The target is a DUF4326 domain-containing protein from Mycobacteriaceae.

Target sequence: MPERIQRKRTKGWKTPMCSCGCGTPARYVGRPGKWGNPFQVIETTPGHWSVIDENDVDYTEPPGGWTNKQRAMWKATGLYHNELVQWSEKHMMLPELRGHDLVCWCPLDSPCHADVLLHHANWDDAHA

Starting nanobody, numbered sequentially along its chain: EVQLVESGGGLVQAGGSLRLSCVASGIRIYYAMLAWYRQPPGNERDWVATILRNPTDYADSVKGRFTVSRDNAKNTLYLQMNSLEPEDTATYYCWDFFSRIWGQGTLVTVSS

This is the structural model for those sequences.
């Protein structure tokens, strides 16, 4: 089954081969690539997290920001999901991710736009 | 269509334990982003815990006492609740992020 993989900065770390047996590496879905999440989680003041897109539009709900980073990450993931389901060009490109492991920087215990991509790229398997 | 059915609620004395189950249909939970919420009597729903492929986060009030897990073969999400307190009394719901579907809920009552 396709997996989410955390890219690491440790010396010698290399993108693993995709577990599907396709003979290519797992697919990087982070920025600056086309699958990257444009909704960024930013620590705007110490201990406070905001969600701001590439056009500097602020989606932060609590005044002054979330004090729990995971809440901001959930918001950014939800915004990515909402854009993906409305869209058009990216939605038509999802088959290129089907069955492949996806790589991004986010910790595996945190919500990530790659979880959205795994779900939608593997829709038939998810709803079988 | 996605459906979620909670079970395992009941009456328990303070300090006791319960395990709640959420059986999913219409989606393989391997691909789901799932959470537990609870609604105390007369209050709003509060977040309890989130699970992706691994447990991710817990509300501060339940850390160290509650453990979320899943069994992909049974398509079931679990919430193990230990050291229960009267403040844990609530209807507990599981929730699927992608479908936005809630379960029907299971009532947990913790008596002193």

Every structure and outcome here comes from prediction, and no affinity has been measured.

What is the expected binding outcome of R28S, the first step?

Result: Probably diminished binding. In the parent, the best design so far, R28 of CDR1 lies against the target's D125 and A126, forming a salt bridge with the aspartate and a backbone hydrogen bond with the alanine. Serine keeps no stable contact, and the binder's nearby Y31 loses its backbone hydrogen bond to the target's H119. Arginine's reach and charge seem to anchor this loop.

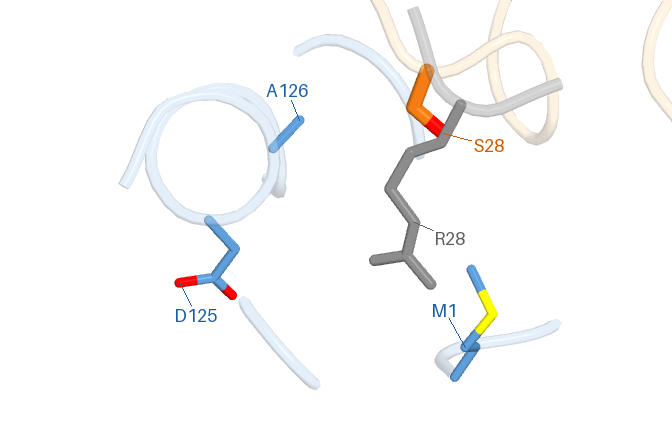
R28S beside the target's M1, D125 and A126, with the old side chain gray, the new one orange and target residues blue. These views use one predicted model apiece and draw its polar contacts as dashes; some don't hold up in repeat predictions, and the text doesn't count them.

Does G26Y/Y30V improve binding to the target?

Result: No, it is predicted to make binding worse. Tyrosine at CDR1 position 26 only grazes the target's C-terminal tail, much as glycine does. Valine at 30 still meets the target's M1 but loses the tyrosine's hydrogen bond to the P2 backbone. That loss may matter, though either mutation could be responsible.

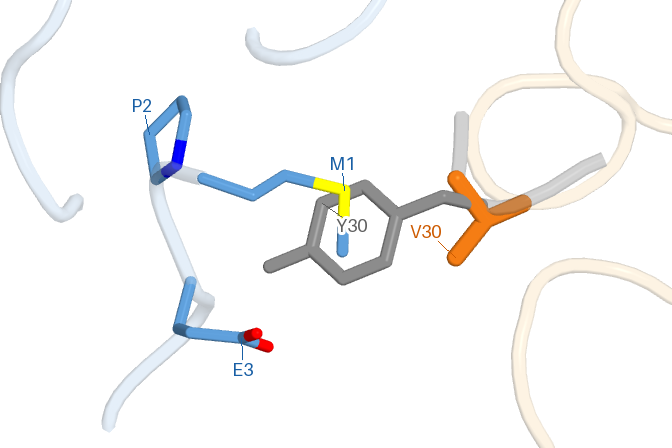
Y30V with the target's M1, P2 and E3.

How does Y30R/F97Y compare with the parent?

Result: It probably underperforms the parent by a wide margin. R30 trades the tyrosine's contacts with the target's M1 and P2 for a salt bridge to E3, while the binder's Y31 loses its hydrogen bond to the target's D125. In CDR3, F97 rests along the target helix bearing W74, T77, G78 and H81, whereas Y97 merely brushes H81. Both loops give something up, so we cannot assign the blame.

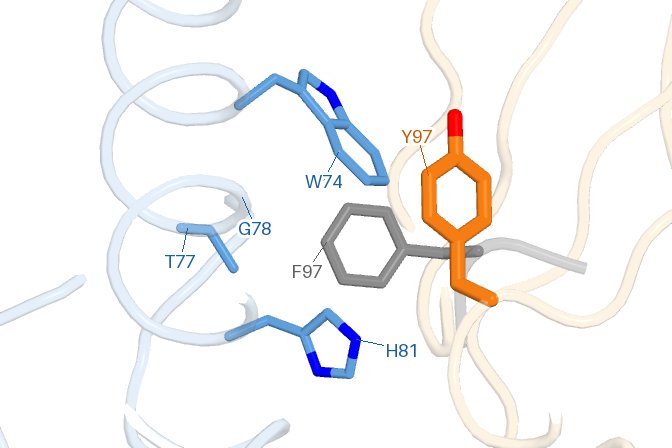
F97Y with the target's W74, T77, G78 and H81.

Is the nanobody a worse binder than the parent after R28I/L52Y?

Result: Yes, it is predicted to bind far worse. The variant cannot be placed reliably on the target, so we reason from the parent. Isoleucine cannot make R28's salt bridge to the target's D125. In CDR2, L52 nestles among the target's W74, S110, P111 and D115, where a tyrosine may be too bulky.

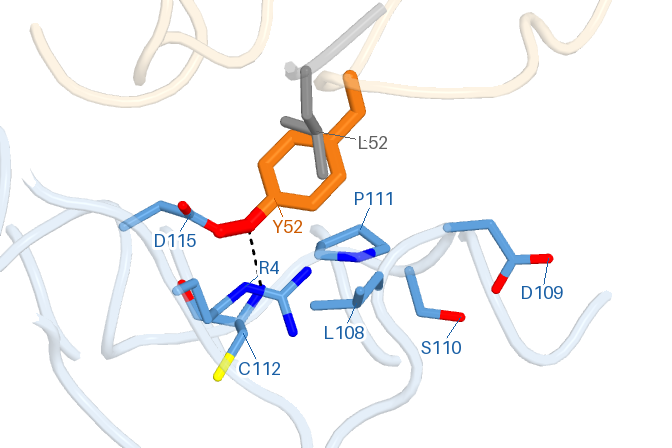
L52Y near the target's L108, D109, S110, P111 and D115.

Is the R53S variant predicted to bind the target more strongly?

Result: No, it appears to bind much more weakly, and its position on the target becomes uncertain. The parent's R53, in CDR2, forms a salt bridge with the target's D115. Serine is short and neutral, and since nothing else is mutated, this charge pair looks central to the interface.

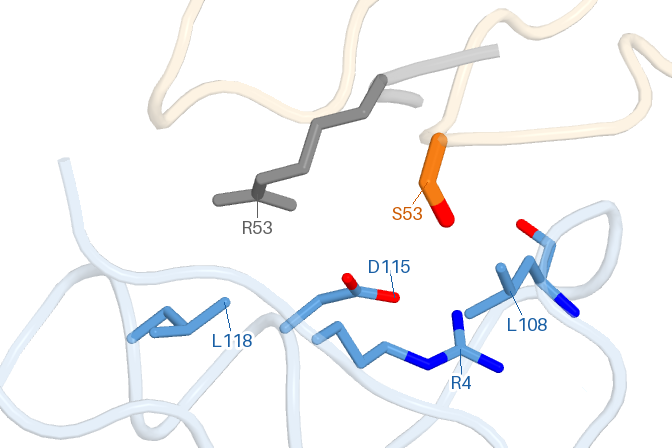
R53S laid onto the parent's pose, with the target's R4, L108, D115 and L118.

What should we expect from I27D/T56K?

Result: Probably weaker binding. The binder's I27 leans on the target's H119, and its T56 on D109. Their replacements only skim H127 and W74, respectively. The whole nanobody shifts, and its R28 loses both the salt bridge to D125 and the backbone bond to A126. Placing an aspartate near the target's acidic tail may unsettle CDR1, but the lysine could contribute too.

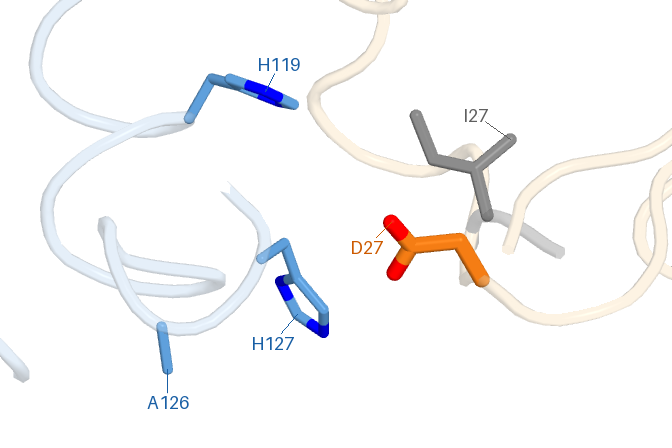
I27D with the target's H119, A126 and H127.

Does Y31R improve binding?

Result: No, predicted binding is far worse, with no dependable placement on the target. The parent's Y31 draws together both ends of the target chain, touching M1 and P2 as well as N122, D125 and A126. It also hydrogen bonds to D125 and, through its own backbone, to H119. Arginine could in principle pair with D125, but apparently cannot replace the broad, rigid ring.

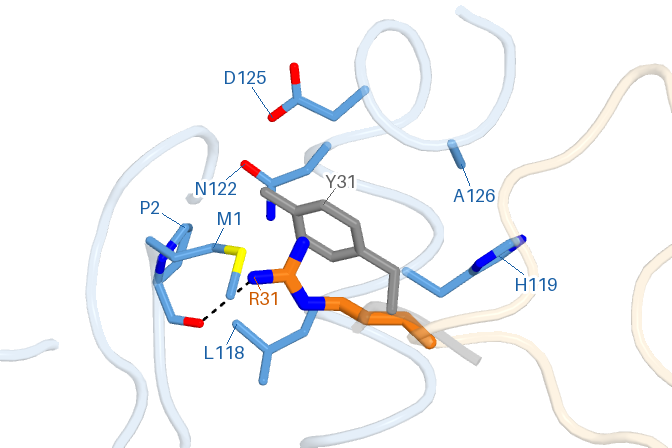
Y31R among the target's M1, P2, H119, N122, D125 and A126.

How does D57E/F98V measure up against the parent?

Result: It probably falls far short. No trustworthy complex emerges. In the parent, CDR2's D57 touches the target's Q70, and CDR3's F98 spans H81, V116 and H119. Glutamate keeps the charge and adds a little length, whereas valine removes a whole aromatic ring. That makes F98V the likelier cause, although this step does not isolate it.

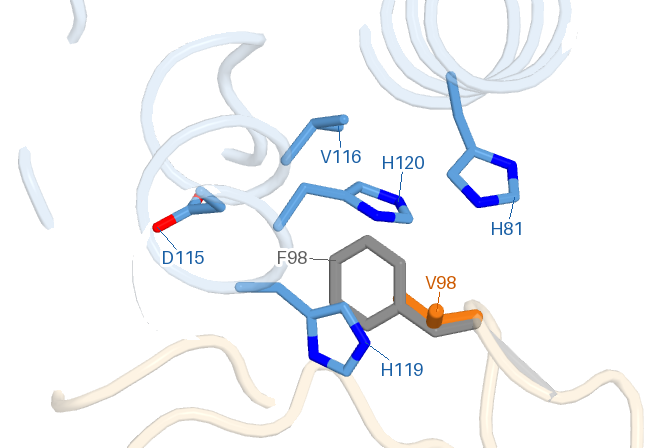
F98V laid onto the parent's pose, with the target's H81, V116 and H119.

Does I51R/F97Y leave the nanobody a worse binder than the parent?

Result: No, it is predicted to bind better, and it becomes the new parent. In CDR2, I51 has no lasting target contact, and R51 just reaches W74. Y97 again trades phenylalanine's broad contact with the target helix for a light touch on H81. Elsewhere, the binder's I27, Y31 and R53 settle against the target's H127, H119 and D115, respectively, while R100 loses a hydrogen bond to the target's N82. The mutated residues' own contacts do not explain the gain. We do learn that Y97 can be tolerated, which casts more suspicion on Y30R in the earlier pairing.

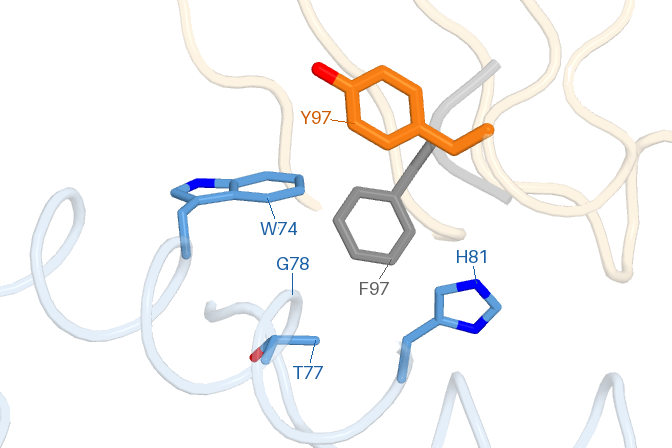
F97Y beside the target's W74, T77, G78 and H81.

Is the Y30K/T50V variant predicted to bind more strongly?

Result: No, it appears to bind far more weakly, and no convincing binding mode is found. Lysine removes the ring with which the parent's Y30 meets the target's M1 and the hydroxyl suited to bonding with P2. Valine resembles CDR2's T50 in shape and might still fit against the target's W74, so suspicion, without proof, falls on position 30.

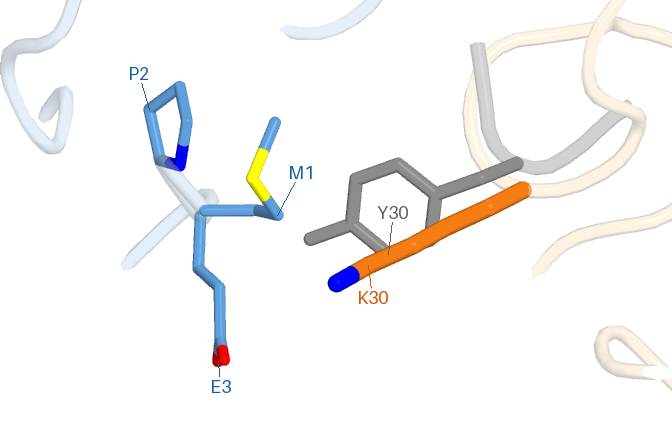
Y30K with the target's M1, P2 and E3.

What is the expected binding outcome of N54R?

Result: Probably greatly diminished binding. In CDR2, N54 hardly reaches the target's L108, whereas arginine lies against it. The binder also gains a salt bridge from R53 to the target's E3 and a hydrogen bond from Y97 to the G78 backbone. These contacts look favorable and leave the loss unexplained.

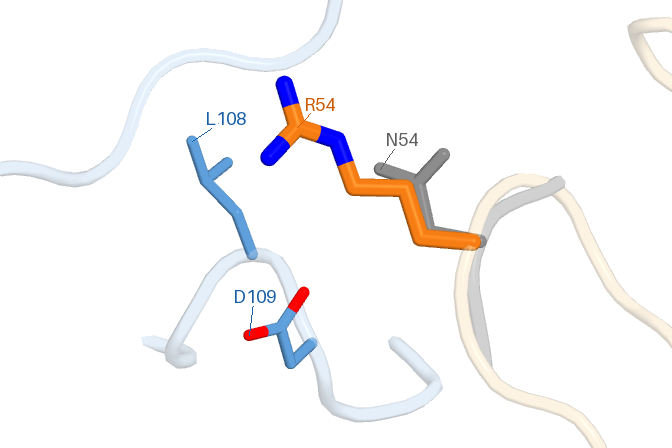
N54R with the target's L108 and D109.

Does G26L/P55H improve binding to the target?

Result: No, it is expected to make binding much worse. The binder's L26, like the glycine, only skirts the target's tail. In CDR2, H55 keeps proline's contacts with the target's W74, D109, S110 and P111 and adds hydrogen bonds to R4, D115 and the S110 backbone. Meanwhile, CDR1 loses its bonds from R28 to A126, Y30 to P2 and Y31 to H119. The new bonds may come at the expense of how CDR1 sits, though either mutation could disturb it.

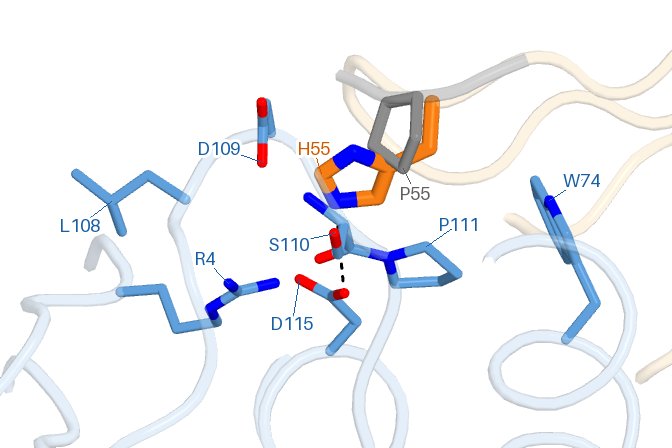
P55H among the target's R4, W74, D109, S110, P111 and D115.

How does Y30N/L52F fare against the parent?

Result: It probably underperforms badly, and its placement on the target is unreliable. Asparagine can form hydrogen bonds but may be too short to reach the target's P2 as the binder's Y30 does. Phenylalanine keeps L52's hydrophobic character but may crowd the target's W74 and D115. Either could account for the loss.

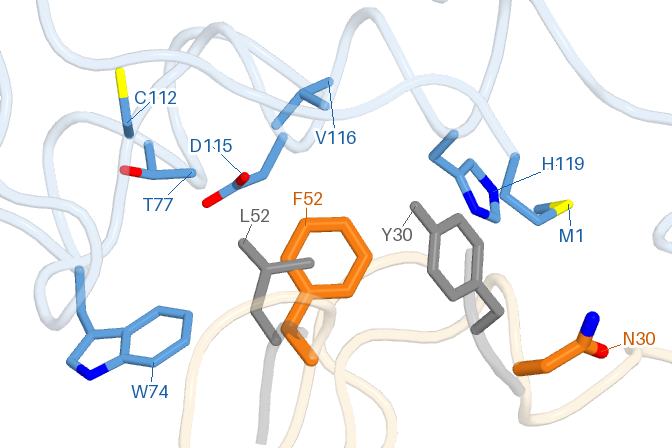
L52F and Y30N, with target residues including M1, W74 and D115.

Is the nanobody a worse binder than the parent after M33W?

Result: No, it is predicted to bind better, and W33 is carried forward. In this parent, CDR1's M33 touches only the target's W74. Tryptophan keeps that contact and extends over T77 and G78, surface that the binder's F97 covers in the starting design. Glycine leaves room on a helix face, and the broad indole ring plausibly fills it. Here the credit belongs to a single mutation.

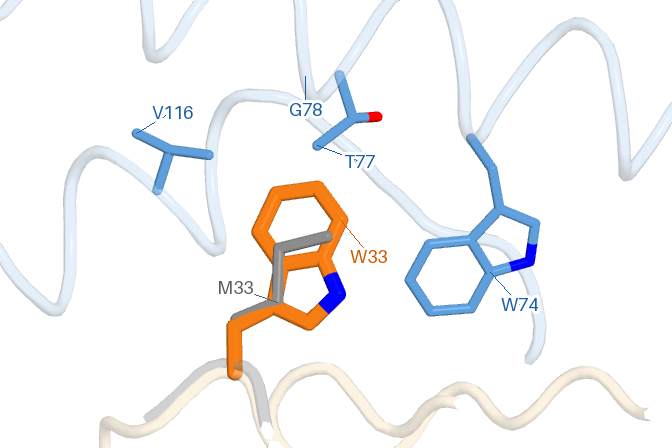
M33W with the target's W74, T77, G78 and V116.

Is the R28S/N54R variant predicted to bind more strongly?

Result: No, it appears to bind much more weakly. S28 again forfeits the arginine's hold on the target's D125 and A126, and the binder's Y30 and Y31 lose their original contacts with P2. R54 reaches the target's L108, where asparagine has no consistent contact. Each mutation is unfavorable alone in an earlier parent, and combining them here rescues neither.

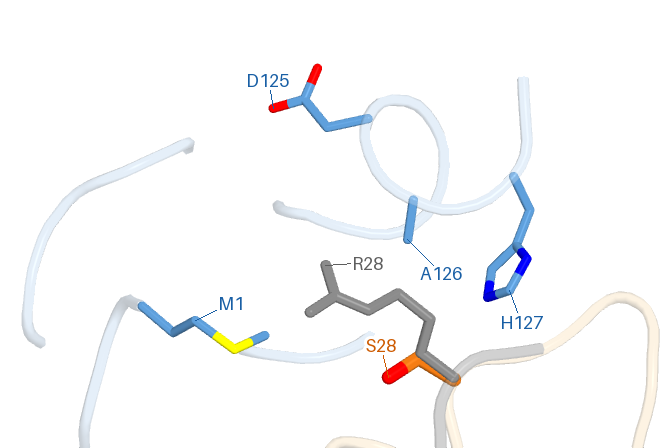
R28S with the target's M1, D125, A126 and H127.

What outcome should we expect from Y30Q/L52T?

Result: Probably much weaker binding, with no credible arrangement of the complex. Glutamine lacks the ring that the binder's Y30 sets against the target's M1. Threonine is smaller and more polar than L52 and may leave a gap beside the target's W74 and D115. Larger and smaller replacements for L52 thus both fare poorly, but always alongside another suspect mutation.

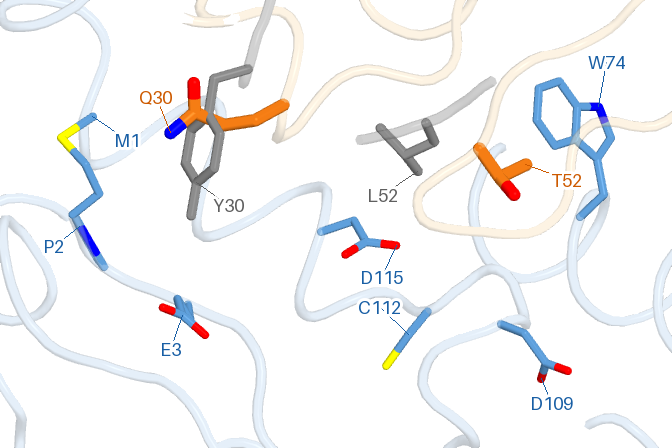
L52T and Y30Q, with target residues including M1, P2, W74 and D115.

Does N54R/P55A improve binding to the target?

Result: Yes, predicted binding improves, and both mutations join the parent. R54 once more lies against the target's L108, which N54 does not hold. A55 keeps proline's contacts with the target's W74, S110 and P111 but lets go of D109. Why should R54 fare differently now? Removing the rigid proline may let CDR2 accommodate it. The contacts do not show this, however, and P55A is not tested alone, so the alanine might supply the gain by itself.

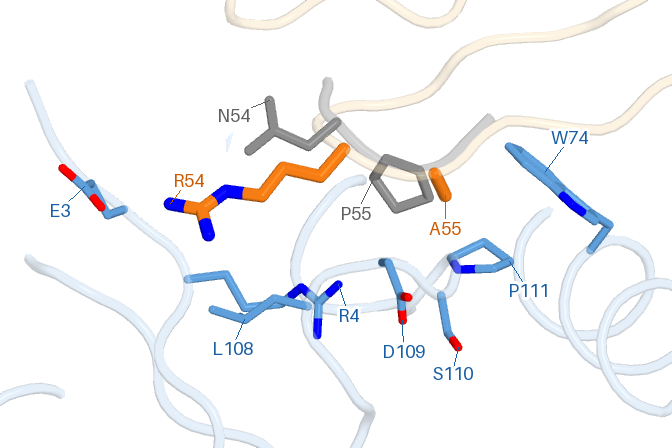
P55A and N54R beside the target's W74, L108, D109, S110 and P111.

How does Y97G/F98R compare with the parent?

Result: It probably underperforms the parent by a long way. G97 retains only a trace of the tyrosine's contact with the target's H81. R98 leaves H81 and V116, stays on H119, and reaches W123 and H120, hydrogen bonding to the latter. The binder's R28 also loses its backbone bond to the target's A126. A new polar bond seems poor compensation for removing both aromatic rings from CDR3.

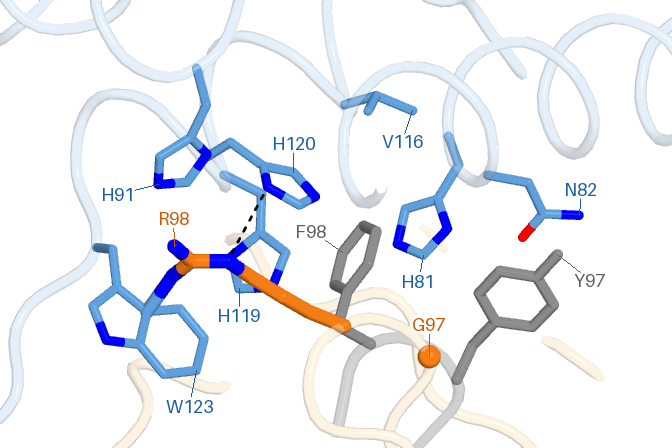
F98R and Y97G with the target's H81, V116, H119, H120 and W123.

Is the nanobody a worse binder than the parent after R53I/F98L?

Result: Yes, it is predicted to bind far worse. I53 still touches the target's D115 but loses the salt bridge and the contact with L118. L98 keeps H119 and gains W123, while abandoning H81 and V116. The binder's R28 again loses its backbone bond to the target's A126. Losing the charge at 53 could be enough, judging from R53S, and the missing ring at 98 may add to it.

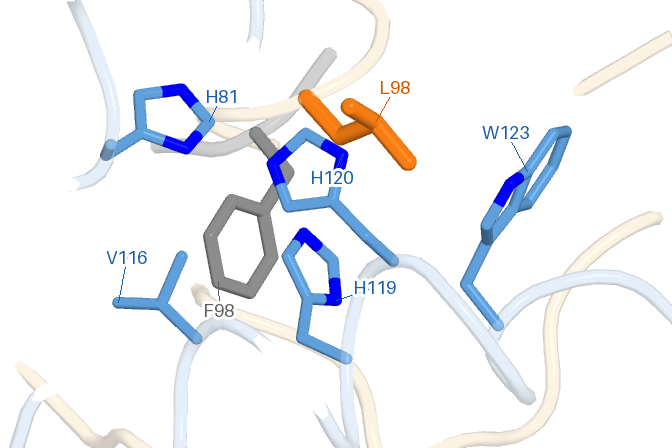
F98L with the target's H81, V116, H119, H120 and W123.

The best design overall carries M33W/I51R/N54R/P55A/F97Y. It is predicted to bind far better than the starting nanobody, and its interface is modelled with confidence.

Final sequence: EVQLVESGGGLVQAGGSLRLSCVASGIRIYYAWLAWYRQPPGNERDWVATRLRRATDYADSVKGRFTVSRDNAKNTLYLQMNSLEPEDTATYYCWDYFSRIWGQGTLVTVSS

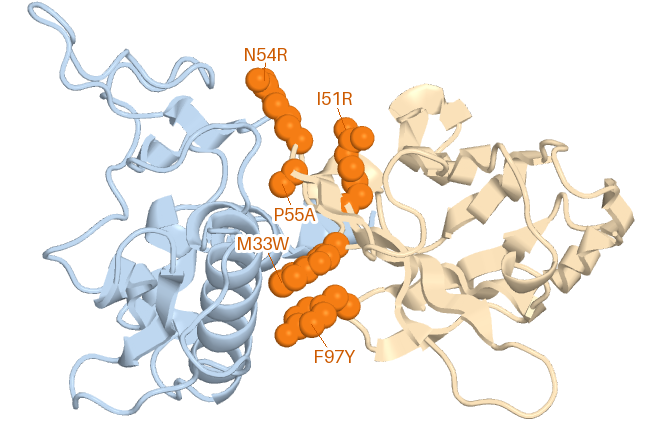
The whole final complex, with the target pale blue, the binder pale orange and the side chains that differ from the start as orange spheres.

What, then, does this target want from a binder? The predictions favor arginines at binder positions 28 and 53, paired with the target's D125 and D115, and a tyrosine at 31 spanning the target's two ends. Each is supported by a single mutation that weakens predicted binding. They also favor tryptophan at 33, covering the target's W74, T77 and G78.

The case for keeping the binder's Y30 against the target's M1 and P2, L52 against W74 and D115, and F98 across H81, V116 and H119 is consistent but rests on paired mutations. R51 with Y97, and R54 with A55, are likewise supported only as pairs. In the final model, the binder's W47, D57 and D60 also gather around the target's R71, the aspartates forming salt bridges, although their contribution is not isolated.

The predictions argue against removing the anchoring charges, replacing the rings at 30, 31 or 98, resizing L52, or placing R54 next to P55. Above all, they discourage trading CDR1's hold on the target's two ends for new polar contacts, since variants that make this trade repeatedly fall behind the parent.